# Designing a minibinder against ribosome-binding factor A

The target was ribosome-binding factor A from Gammaproteobacteria.

Target sequence: MAREFSRSDRVAAEVQRELATTIQMEFRNPKLGFITVNTVRVSRDLDVAKVYVGVMNADESQIEESLKILNKSAPWLRHALSGRVRMRRVPELRFVFDESIERGARLTTLIENLDLPDKKDDADSD

Starting binder: SMSEAEQIYYEVRYRIEEAKKRGELEEFREELKRLIRKVEESPLAETKEYRMLIIGLKELLFMLEELIRRARRAAAQ

The predicted pose of the binder on its target:
């Protein structure tokens, strides 16, 4: 916690902004559809960026296909990104499905269904 | 078939291209900000599709800000 607080966060934020734009403006794959770049997490050594992606209106096989397309194109996207960002080395990109969007909807539903004042169901497994 | 959220998203993309051609990017930025607020205030905002739509529209807003900034620099060179 005591480190230069923003280095990997700054890299993650810059990758997130520029990657979404790069995909929208330069990566034209008609099978990809509407996807969002929800979160980027960058490793401490700045070598790998884990990119959490939302996929609109998709079942599991469509999600898998979208991730395969993105991960197959990751080296190309990394190269395109390197021309737009101010970092010396762009992290390797690894795309994963953002499962938290499903979890968020579920939590909201659970809260709305509670009539009980018991909010102490601590998700301590979390 | 396209969901309502997808239709809104692709309509916004189309409108950005039109605004670019007409030099109206700053006007459309204000319209897009207003649309994002409307979507965020909708009862549908809690649905999975609209939560993703909000993220996607904010990504488009960021791209639009970049287009505006680049257009200003080109005009100033």
């Amino acid at each position: 916690m005591a480190r230069e607080f923003s280095r990997s966060d700054r890299v993650a934020a810059e990758v997130q902004r520029e990657l979404a734009t790069t995909i929208q403006m330069e990566f034209r794959n008609p099978k990809l559809g509407f996807i969002t770049v929800n979160t980027v997490r960058v490793s401490r050594d700045l070598d790998v960026a884990k990119v959490y992606v939302g996929v609109m209106n998709a079942d599991e096989s469509q999600i898998e296909e979208s991730l395969k397309i993105l991960n197959k194109s990751a080296p190309w996207l990394r190269h395109a990104l390197s021309g737009r960002v101010r970092m010396r080395r762009v992290p390797e990109l690894r795309f994963v499905f953002d499962e938290s969007i499903e979890r968020g909807a579920r939590l909201t539903t659970l809260i709305e269904n509670l009539d009980l004042p018991d909010k102490k169901d601590d998700a301590d497994s979390d | 078939s396209m969901s309502e959220a997808e239709q809104i998203y692709y309509e916004v993309r189309y409108r950005i291209e039109e605004a670019k051609k007409r030099g109206e990017l700053e006007e459309f930025r204000e319209e897009l900000k207003r649309l994002i607020r409307k979507v965020e205030e909708s009862p549908l905002a809690e649905t999975k599709e609209y939560r993703m739509l909000i993220i996607g529209l904010k990504e488009l807003l960021f791209m639009l800000e970049e287009l505006i900034r680049r257009a200003r620099r080109a005009a100033a060179q």

All structures and outcomes here are a model's predictions, plausible but never checked by experiment.

## 1. Glu6 to Leu

Glu6, on the binder's first helix, lay against target loop residues Met56 and Asn57 and hydrogen-bonded to Asn57. The change to Leu was predicted to hurt binding. The mutant could not be placed reliably on the target, perhaps because leucine alone was a poor substitute beside a polar asparagine.

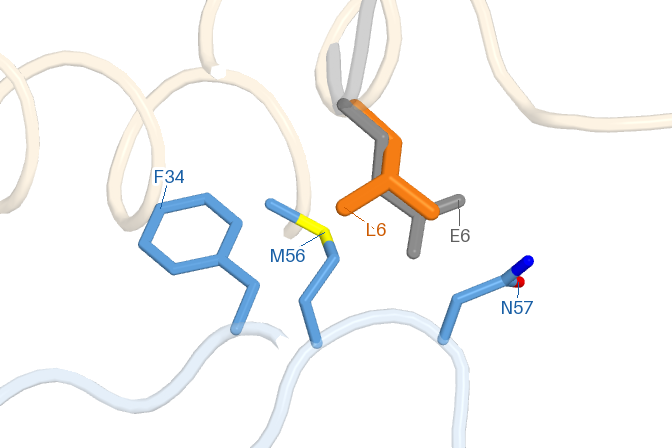
Glu6 to Leu near target Phe34, Met56 and Asn57, with the old side chain gray, the new one orange and target residues blue. Throughout, dashed lines are the polar contacts of just the one model drawn; the text goes by what most predictions agree on, which may be fewer bonds.

## 2. Lys48 to Glu

Lys48, on the binder's third helix, formed a salt bridge with target Glu102. The Glu mutant, set against the parent sequence, was a weaker predicted binder. Its position became uncertain, probably because the charge reversal turned attraction into repulsion.

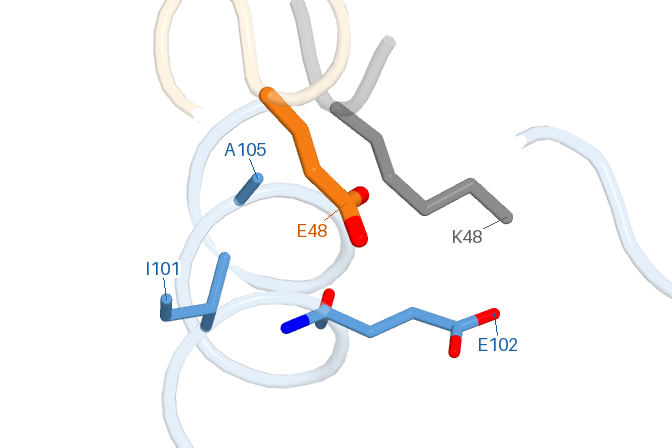
Lys48 to Glu, with target Ile101, Glu102 and Ala105.

## 3. Met63 to Val

Met63, further along the third helix, rested on Thr21 and Met25 of a target helix. With Val swapped in, the binder ended up stronger in the prediction. Valine kept those contacts and added Gln24, suggesting that a compact, less flexible side chain fitted this surface better. The mutant became the parent sequence.

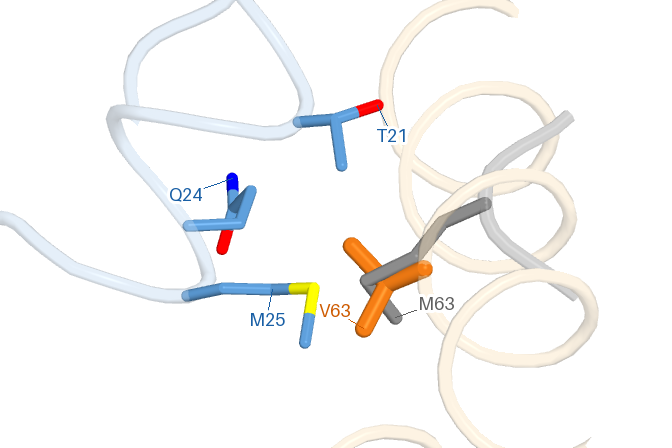
Met63 to Val, with target Thr21, Gln24 and Met25.

## 4. Gly56 to His

The binder's Gly56, in the third helix, only grazed target Phe34 and Thr36. The change to His was predicted to hurt binding severely. No reliable arrangement of the complex emerged, likely because there was too little room for a ring where glycine had sat.

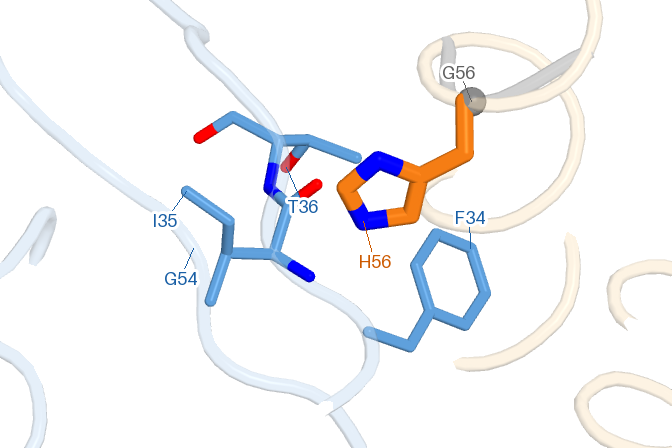
Gly56 to His, overlaid on the parent complex, with target Phe34, Ile35, Thr36 and Gly54.

## 5. Ala5 to Leu and Leu53 to Ala

Ala5 in the binder's first helix and Leu53 in its third each brushed target Phe34 and Met56. The double mutant was a far weaker predicted binder than the parent sequence and had no well-defined placement. Added bulk at position 5 or lost bulk at 53 may have disturbed the fit, but their effects could not be separated.

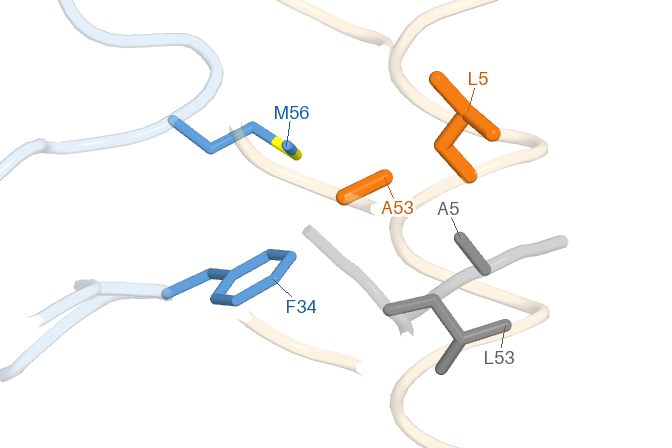
Ala5 to Leu and Leu53 to Ala, with target Phe34 and Met56.

## 6. Gly56 to Ala and Leu60 to Met

In the binder's third helix, Gly56 skimmed target Phe34 and Thr36, while Leu60 leaned on Gln24. With Ala and Met swapped in, the binder ended up weaker in the model.

Ala56 pressed against Phe34, but Met60 hardly reached Gln24. The binder gained hydrogen bonds from Ser3 to target Asn57 and from Glu59 to Gln24, while Tyr10 lost its packing against Phe34 and Glu59 its contact with Thr36. Either mutation could have shifted the fit, though crowding at position 56 would agree with the histidine result.

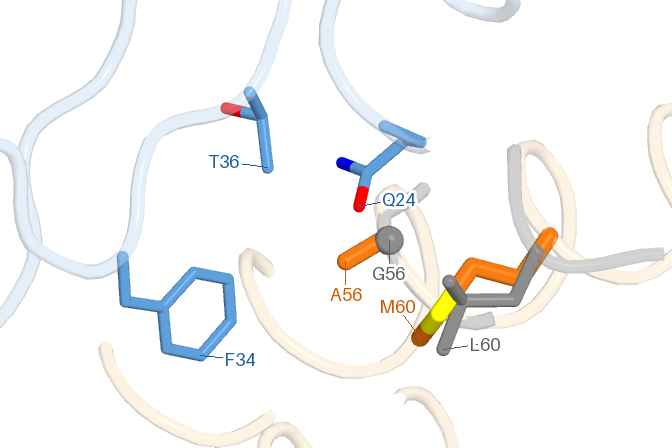
Gly56 to Ala and Leu60 to Met, with target Gln24, Phe34 and Thr36.

## 7. Glu59 to Asp

Glu59, midway along the binder's third helix, touched target Ala20 and Thr36 and hydrogen-bonded to the backbone of Val37 in a strand. The change to Asp was predicted to hurt binding. Only the Ala20 contact survived, so the same charge on a shorter side chain apparently could not reach the strand.

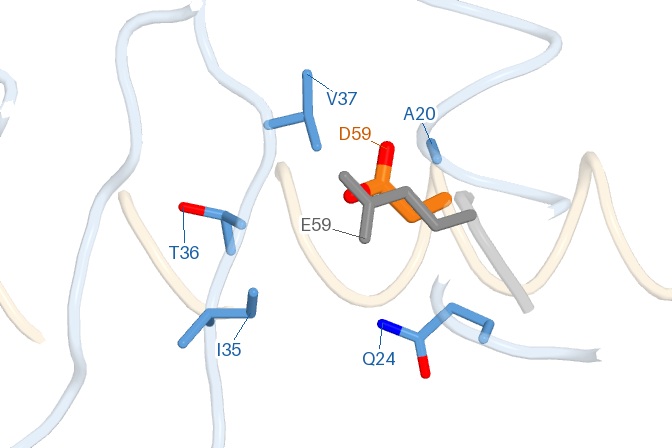
Glu59 to Asp, with target Ala20, Gln24, Thr36 and Val37.

## 8. Glu6 to Gln

The binder's Glu6 contacted target Met56 and hydrogen-bonded to Asn57. The Gln mutant, compared with the parent sequence, was a weaker binder in the prediction. Glutamine made the same contacts, hydrogen bond included, so these did not explain the loss.

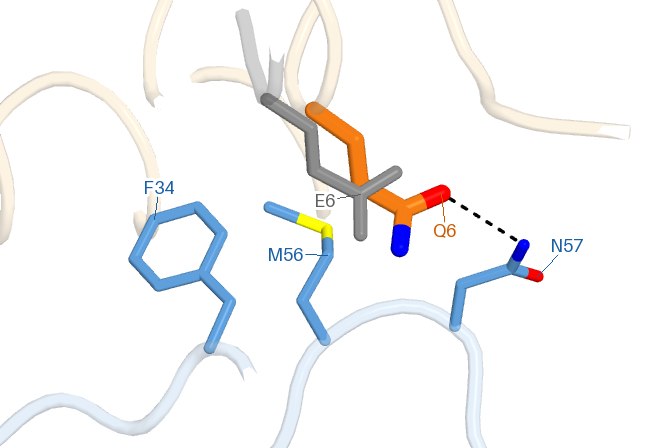
Glu6 to Gln, with target Phe34, Met56 and Asn57.

## 9. Leu67 to Ala

Leu67, late in the binder's third helix, sat against target Met25. With Ala in its place, the predicted binding ended up far weaker. Alanine made no lasting contact with the target, which suggested that covering the hydrophobic Met25 mattered. Leucine may also have supported the binder's own fold.

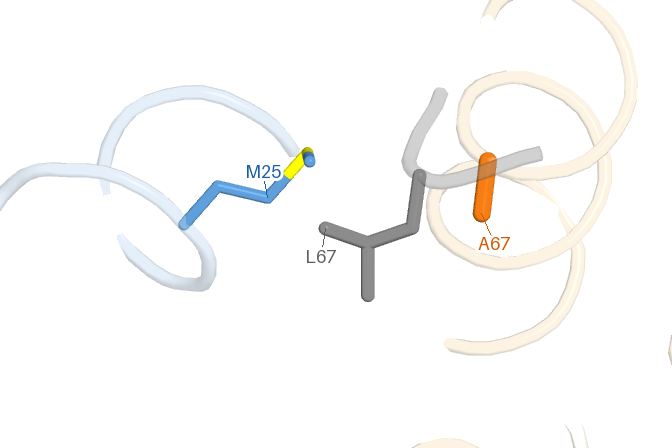
Leu67 to Ala, with target Met25.

## 10. Glu6 to Val and Tyr9 to Trp

In the binder's first helix, Glu6 met target Met56 and Asn57, while Tyr9 lay on Phe34 and hydrogen-bonded to Gln24. Together the changes were predicted to be roughly neutral for binding, and neither was kept.

Val6 only brushed Phe34, Met56 and Asn57, and Trp9 lay against Gln24 and Phe34. The binder's Tyr10 lost its hold on Phe34, and its Glu66 came near the like-charged target Glu18. The larger ring may have offset these losses, but it was never tested alone.

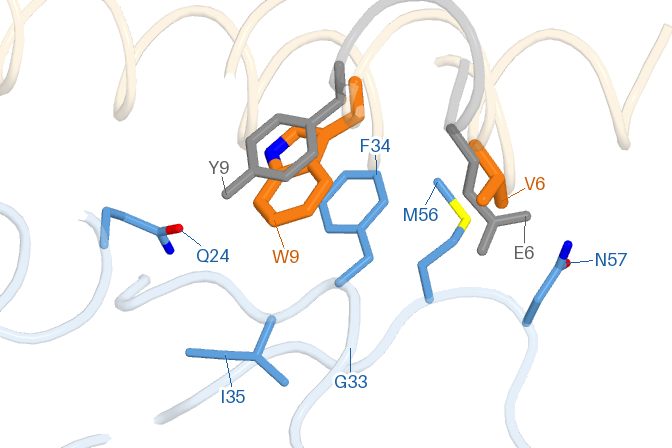
Glu6 to Val and Tyr9 to Trp, with target Gln24, Phe34, Met56 and Asn57.

## 11. Ile55 to His

Ile55, in the binder's third helix, rested on Thr36 of the target strand. The His mutant was a much weaker predicted binder than the parent sequence. The model could not settle on a placement, possibly because a flat, polar ring fitted poorly where a branched hydrocarbon had been.

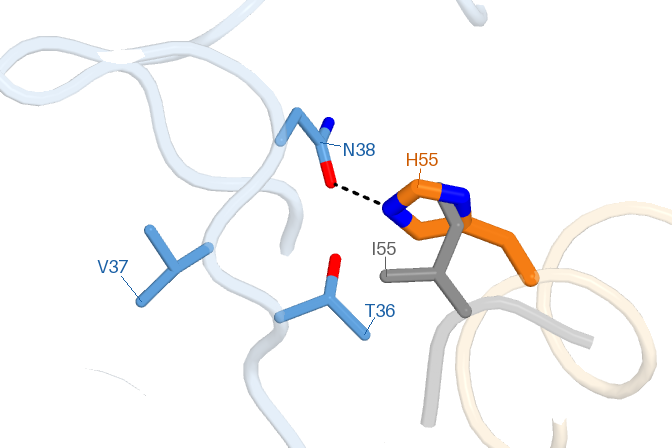
Ile55 to His, with target Thr36, Val37 and Asn38.

## 12. Glu66 to Trp

The binder's Glu66, in the third helix, touched target Met25 and formed a salt bridge with Arg84. Swapping in Trp left the binder weaker in the model. Tryptophan still touched Met25, and the binder's Arg70 no longer sat near the like-charged Arg84, but losing the salt bridge probably outweighed that relief.

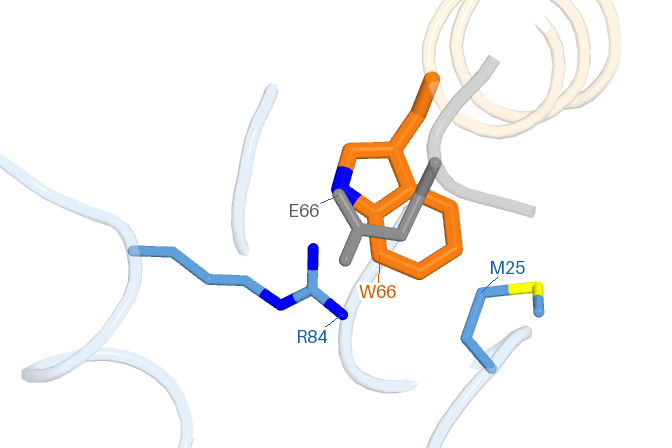
Glu66 to Trp, with target Met25 and Arg84.

## 13. Phe62 to Trp

Phe62, in the binder's third helix, lay against Arg17 on a target helix. The change to Trp was predicted to help binding greatly.

Tryptophan covered both Arg17 and Ala20. The binder's Glu59 gained a hydrogen bond to Gln24 and its Glu65 a salt bridge with Arg17, although Arg69 also came near that positive charge. The broader ring likely filled this surface better and steadied the neighboring polar contacts. This mutant became the parent sequence.

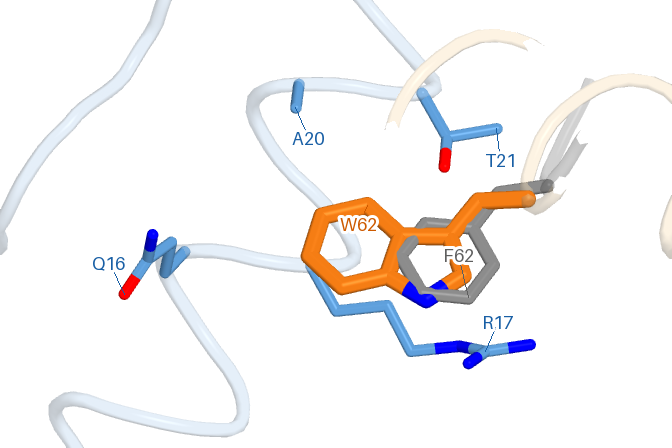
Phe62 to Trp, with target Gln16, Arg17, Ala20 and Thr21.

## 14. Glu59 to Asn

The binder's Glu59 now touched target Ala20 and Thr36 and hydrogen-bonded to both Gln24 and the Val37 backbone. The Asn mutant, set against the parent sequence, was a weaker predicted binder.

Asparagine kept Ala20 and the backbone bond but lost Thr36 and Gln24. The binder's Glu65 and Arg69 also lost their interactions with Arg17. As with aspartate, the side chain seemed too short to span the site.

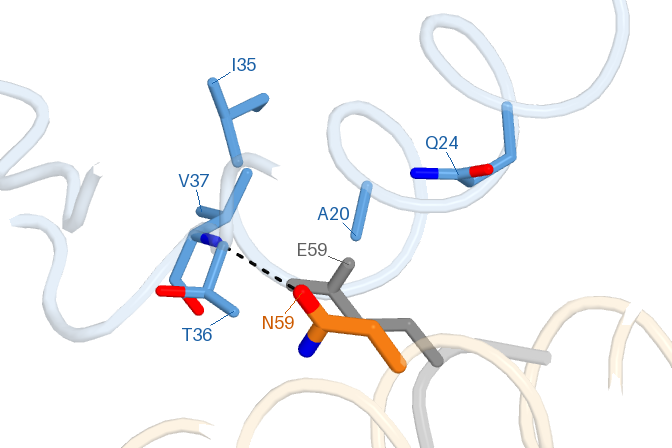
Glu59 to Asn, with target Ala20, Gln24, Thr36 and Val37.

## 15. Glu59 to Leu

In the parent sequence, Glu59 linked target Gln24 and the Val37 backbone through hydrogen bonds. With Leu swapped in, the binder ended up far weaker in the prediction. It had no dependable placement, probably because leucine could not satisfy either polar partner.

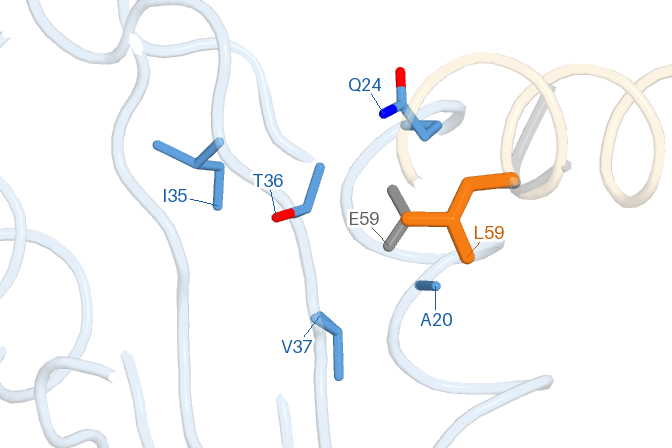
Glu59 to Leu, overlaid on the parent complex, with target Ala20, Gln24, Thr36 and Val37.

## 16. Arg51 to Lys

Arg51, early in the binder's third helix, lay against target Ile101 and hydrogen-bonded to its backbone. The change to Lys was predicted to be about neutral for binding. Lysine made no persistent target contact, so the arginine's contacts apparently added little. Arg51 was retained.

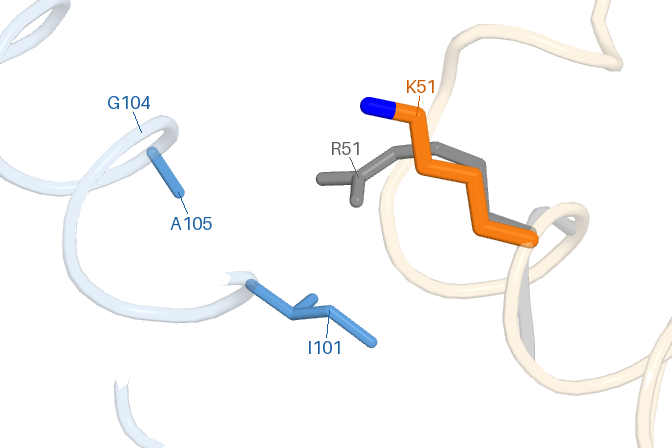
Arg51 to Lys, with target Ile101, Gly104 and Ala105.

## 17. Ser3 to Asn and Met52 to Leu

Ser3, in the binder's opening loop, grazed target Met56, while Met52 in the third helix touched Gly54, Val55, Met56 and Ile101. The double mutant was a stronger predicted binder than the parent sequence, and replaced it.

Asn3 lightly touched Met56 and Asn57, and Leu52 kept only Met56 and Ile101. The less flexible leucine may have suited this hydrophobic patch, but the contacts did not clearly explain the gain, and neither mutation was tested alone.

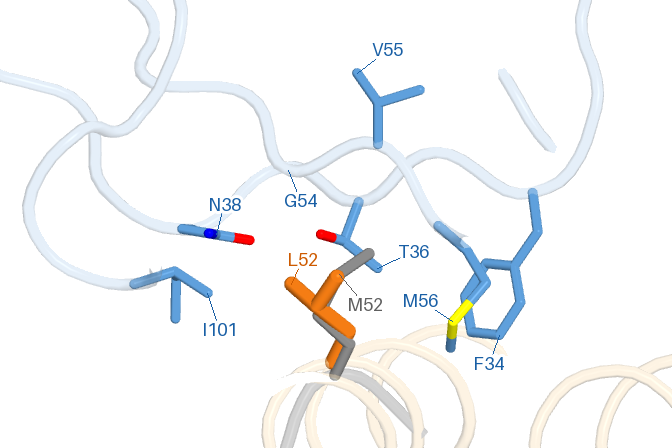
Met52 to Leu, with target Gly54, Val55, Met56 and Ile101.

## 18. Glu59 to Ser and Arg69 to Glu

The binder's Glu59 hydrogen-bonded to target Gln24 and the Val37 backbone, whereas Arg69, late in the same helix, had no regular target contact. With Ser and Glu swapped in, predicted binding ended up far weaker, and the binder's position became uncertain. Serine's short reach fitted the earlier losses at position 59, though the charge reversal may have contributed.

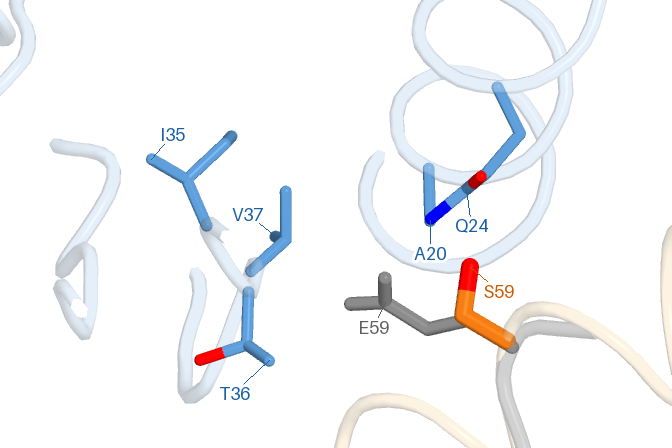
Glu59 to Ser, overlaid on the parent complex, with target Ala20, Gln24, Thr36 and Val37.

## 19. Leu53 to Val

The binder's Leu53 made glancing contact with target Phe34 and Met56. The change to Val was predicted to leave binding about the same, and it was not kept.

Valine sat against Phe34, and the binder's Arg70 gained a salt bridge with target Glu26. Meanwhile Glu6 lost Asn57, and Tyr10 lost its hydrogen bond to the Phe34 backbone. These gains and losses may have cancelled.

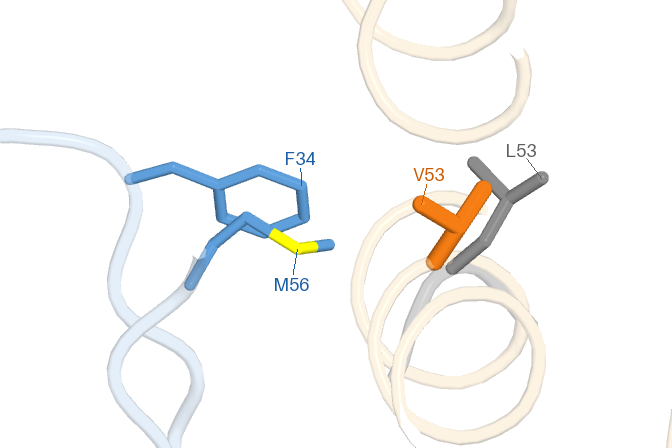
Leu53 to Val, with target Phe34 and Met56.

## The resulting design

The best design carried Ser3 to Asn, Met52 to Leu, Phe62 to Trp and Met63 to Val. It was predicted to bind far better than the starting binder, with a confidently modelled interface.

Final binder: SMNEAEQIYYEVRYRIEEAKKRGELEEFREELKRLIRKVEESPLAETKEYRLLIIGLKELLWVLEELIRRARRAAAQ

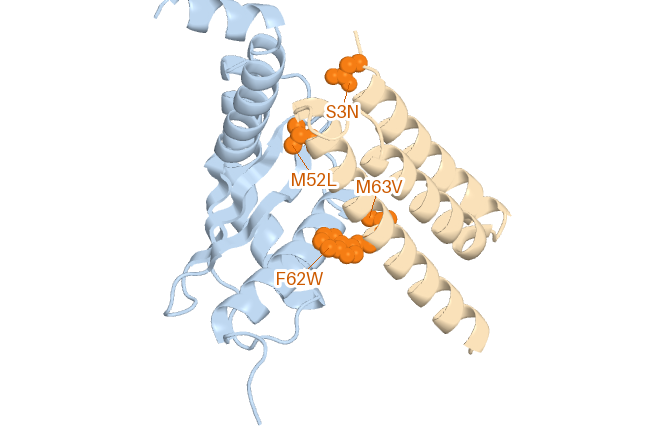
The final complex, with the target pale blue, the binder pale orange and the mutated side chains as orange spheres.

## What this target wants from a binder

The predictions favored an interface carried mainly by the binder's third helix. Against the target helix, they preferred a broad aromatic at position 62 over Arg17 and Ala20, a compact valine at 63, and leucine at 67 on Met25. Position 59 called for glutamate, long and polar enough to reach both Gln24 and the Val37 backbone.

Nearby, the model favored isoleucine at binder position 55 against Thr36, glycine at 56, and a hydrophobic residue at 52 against target Met56 and Ile101. Charges worked best when complementary, with binder Lys48 facing Glu102 and binder Glu66 facing Arg84. On the first helix, Tyr9 and Tyr10 covered target Phe34, and Glu6 outperformed both of its single replacements.

The predictions argued against shortening Glu59 or making it nonpolar, putting histidine at 55 or 56, trimming Leu67, and giving up the salt bridges at 48 and 66. Positions 51 and 53 tolerated conservative mutations, but with no predicted gain.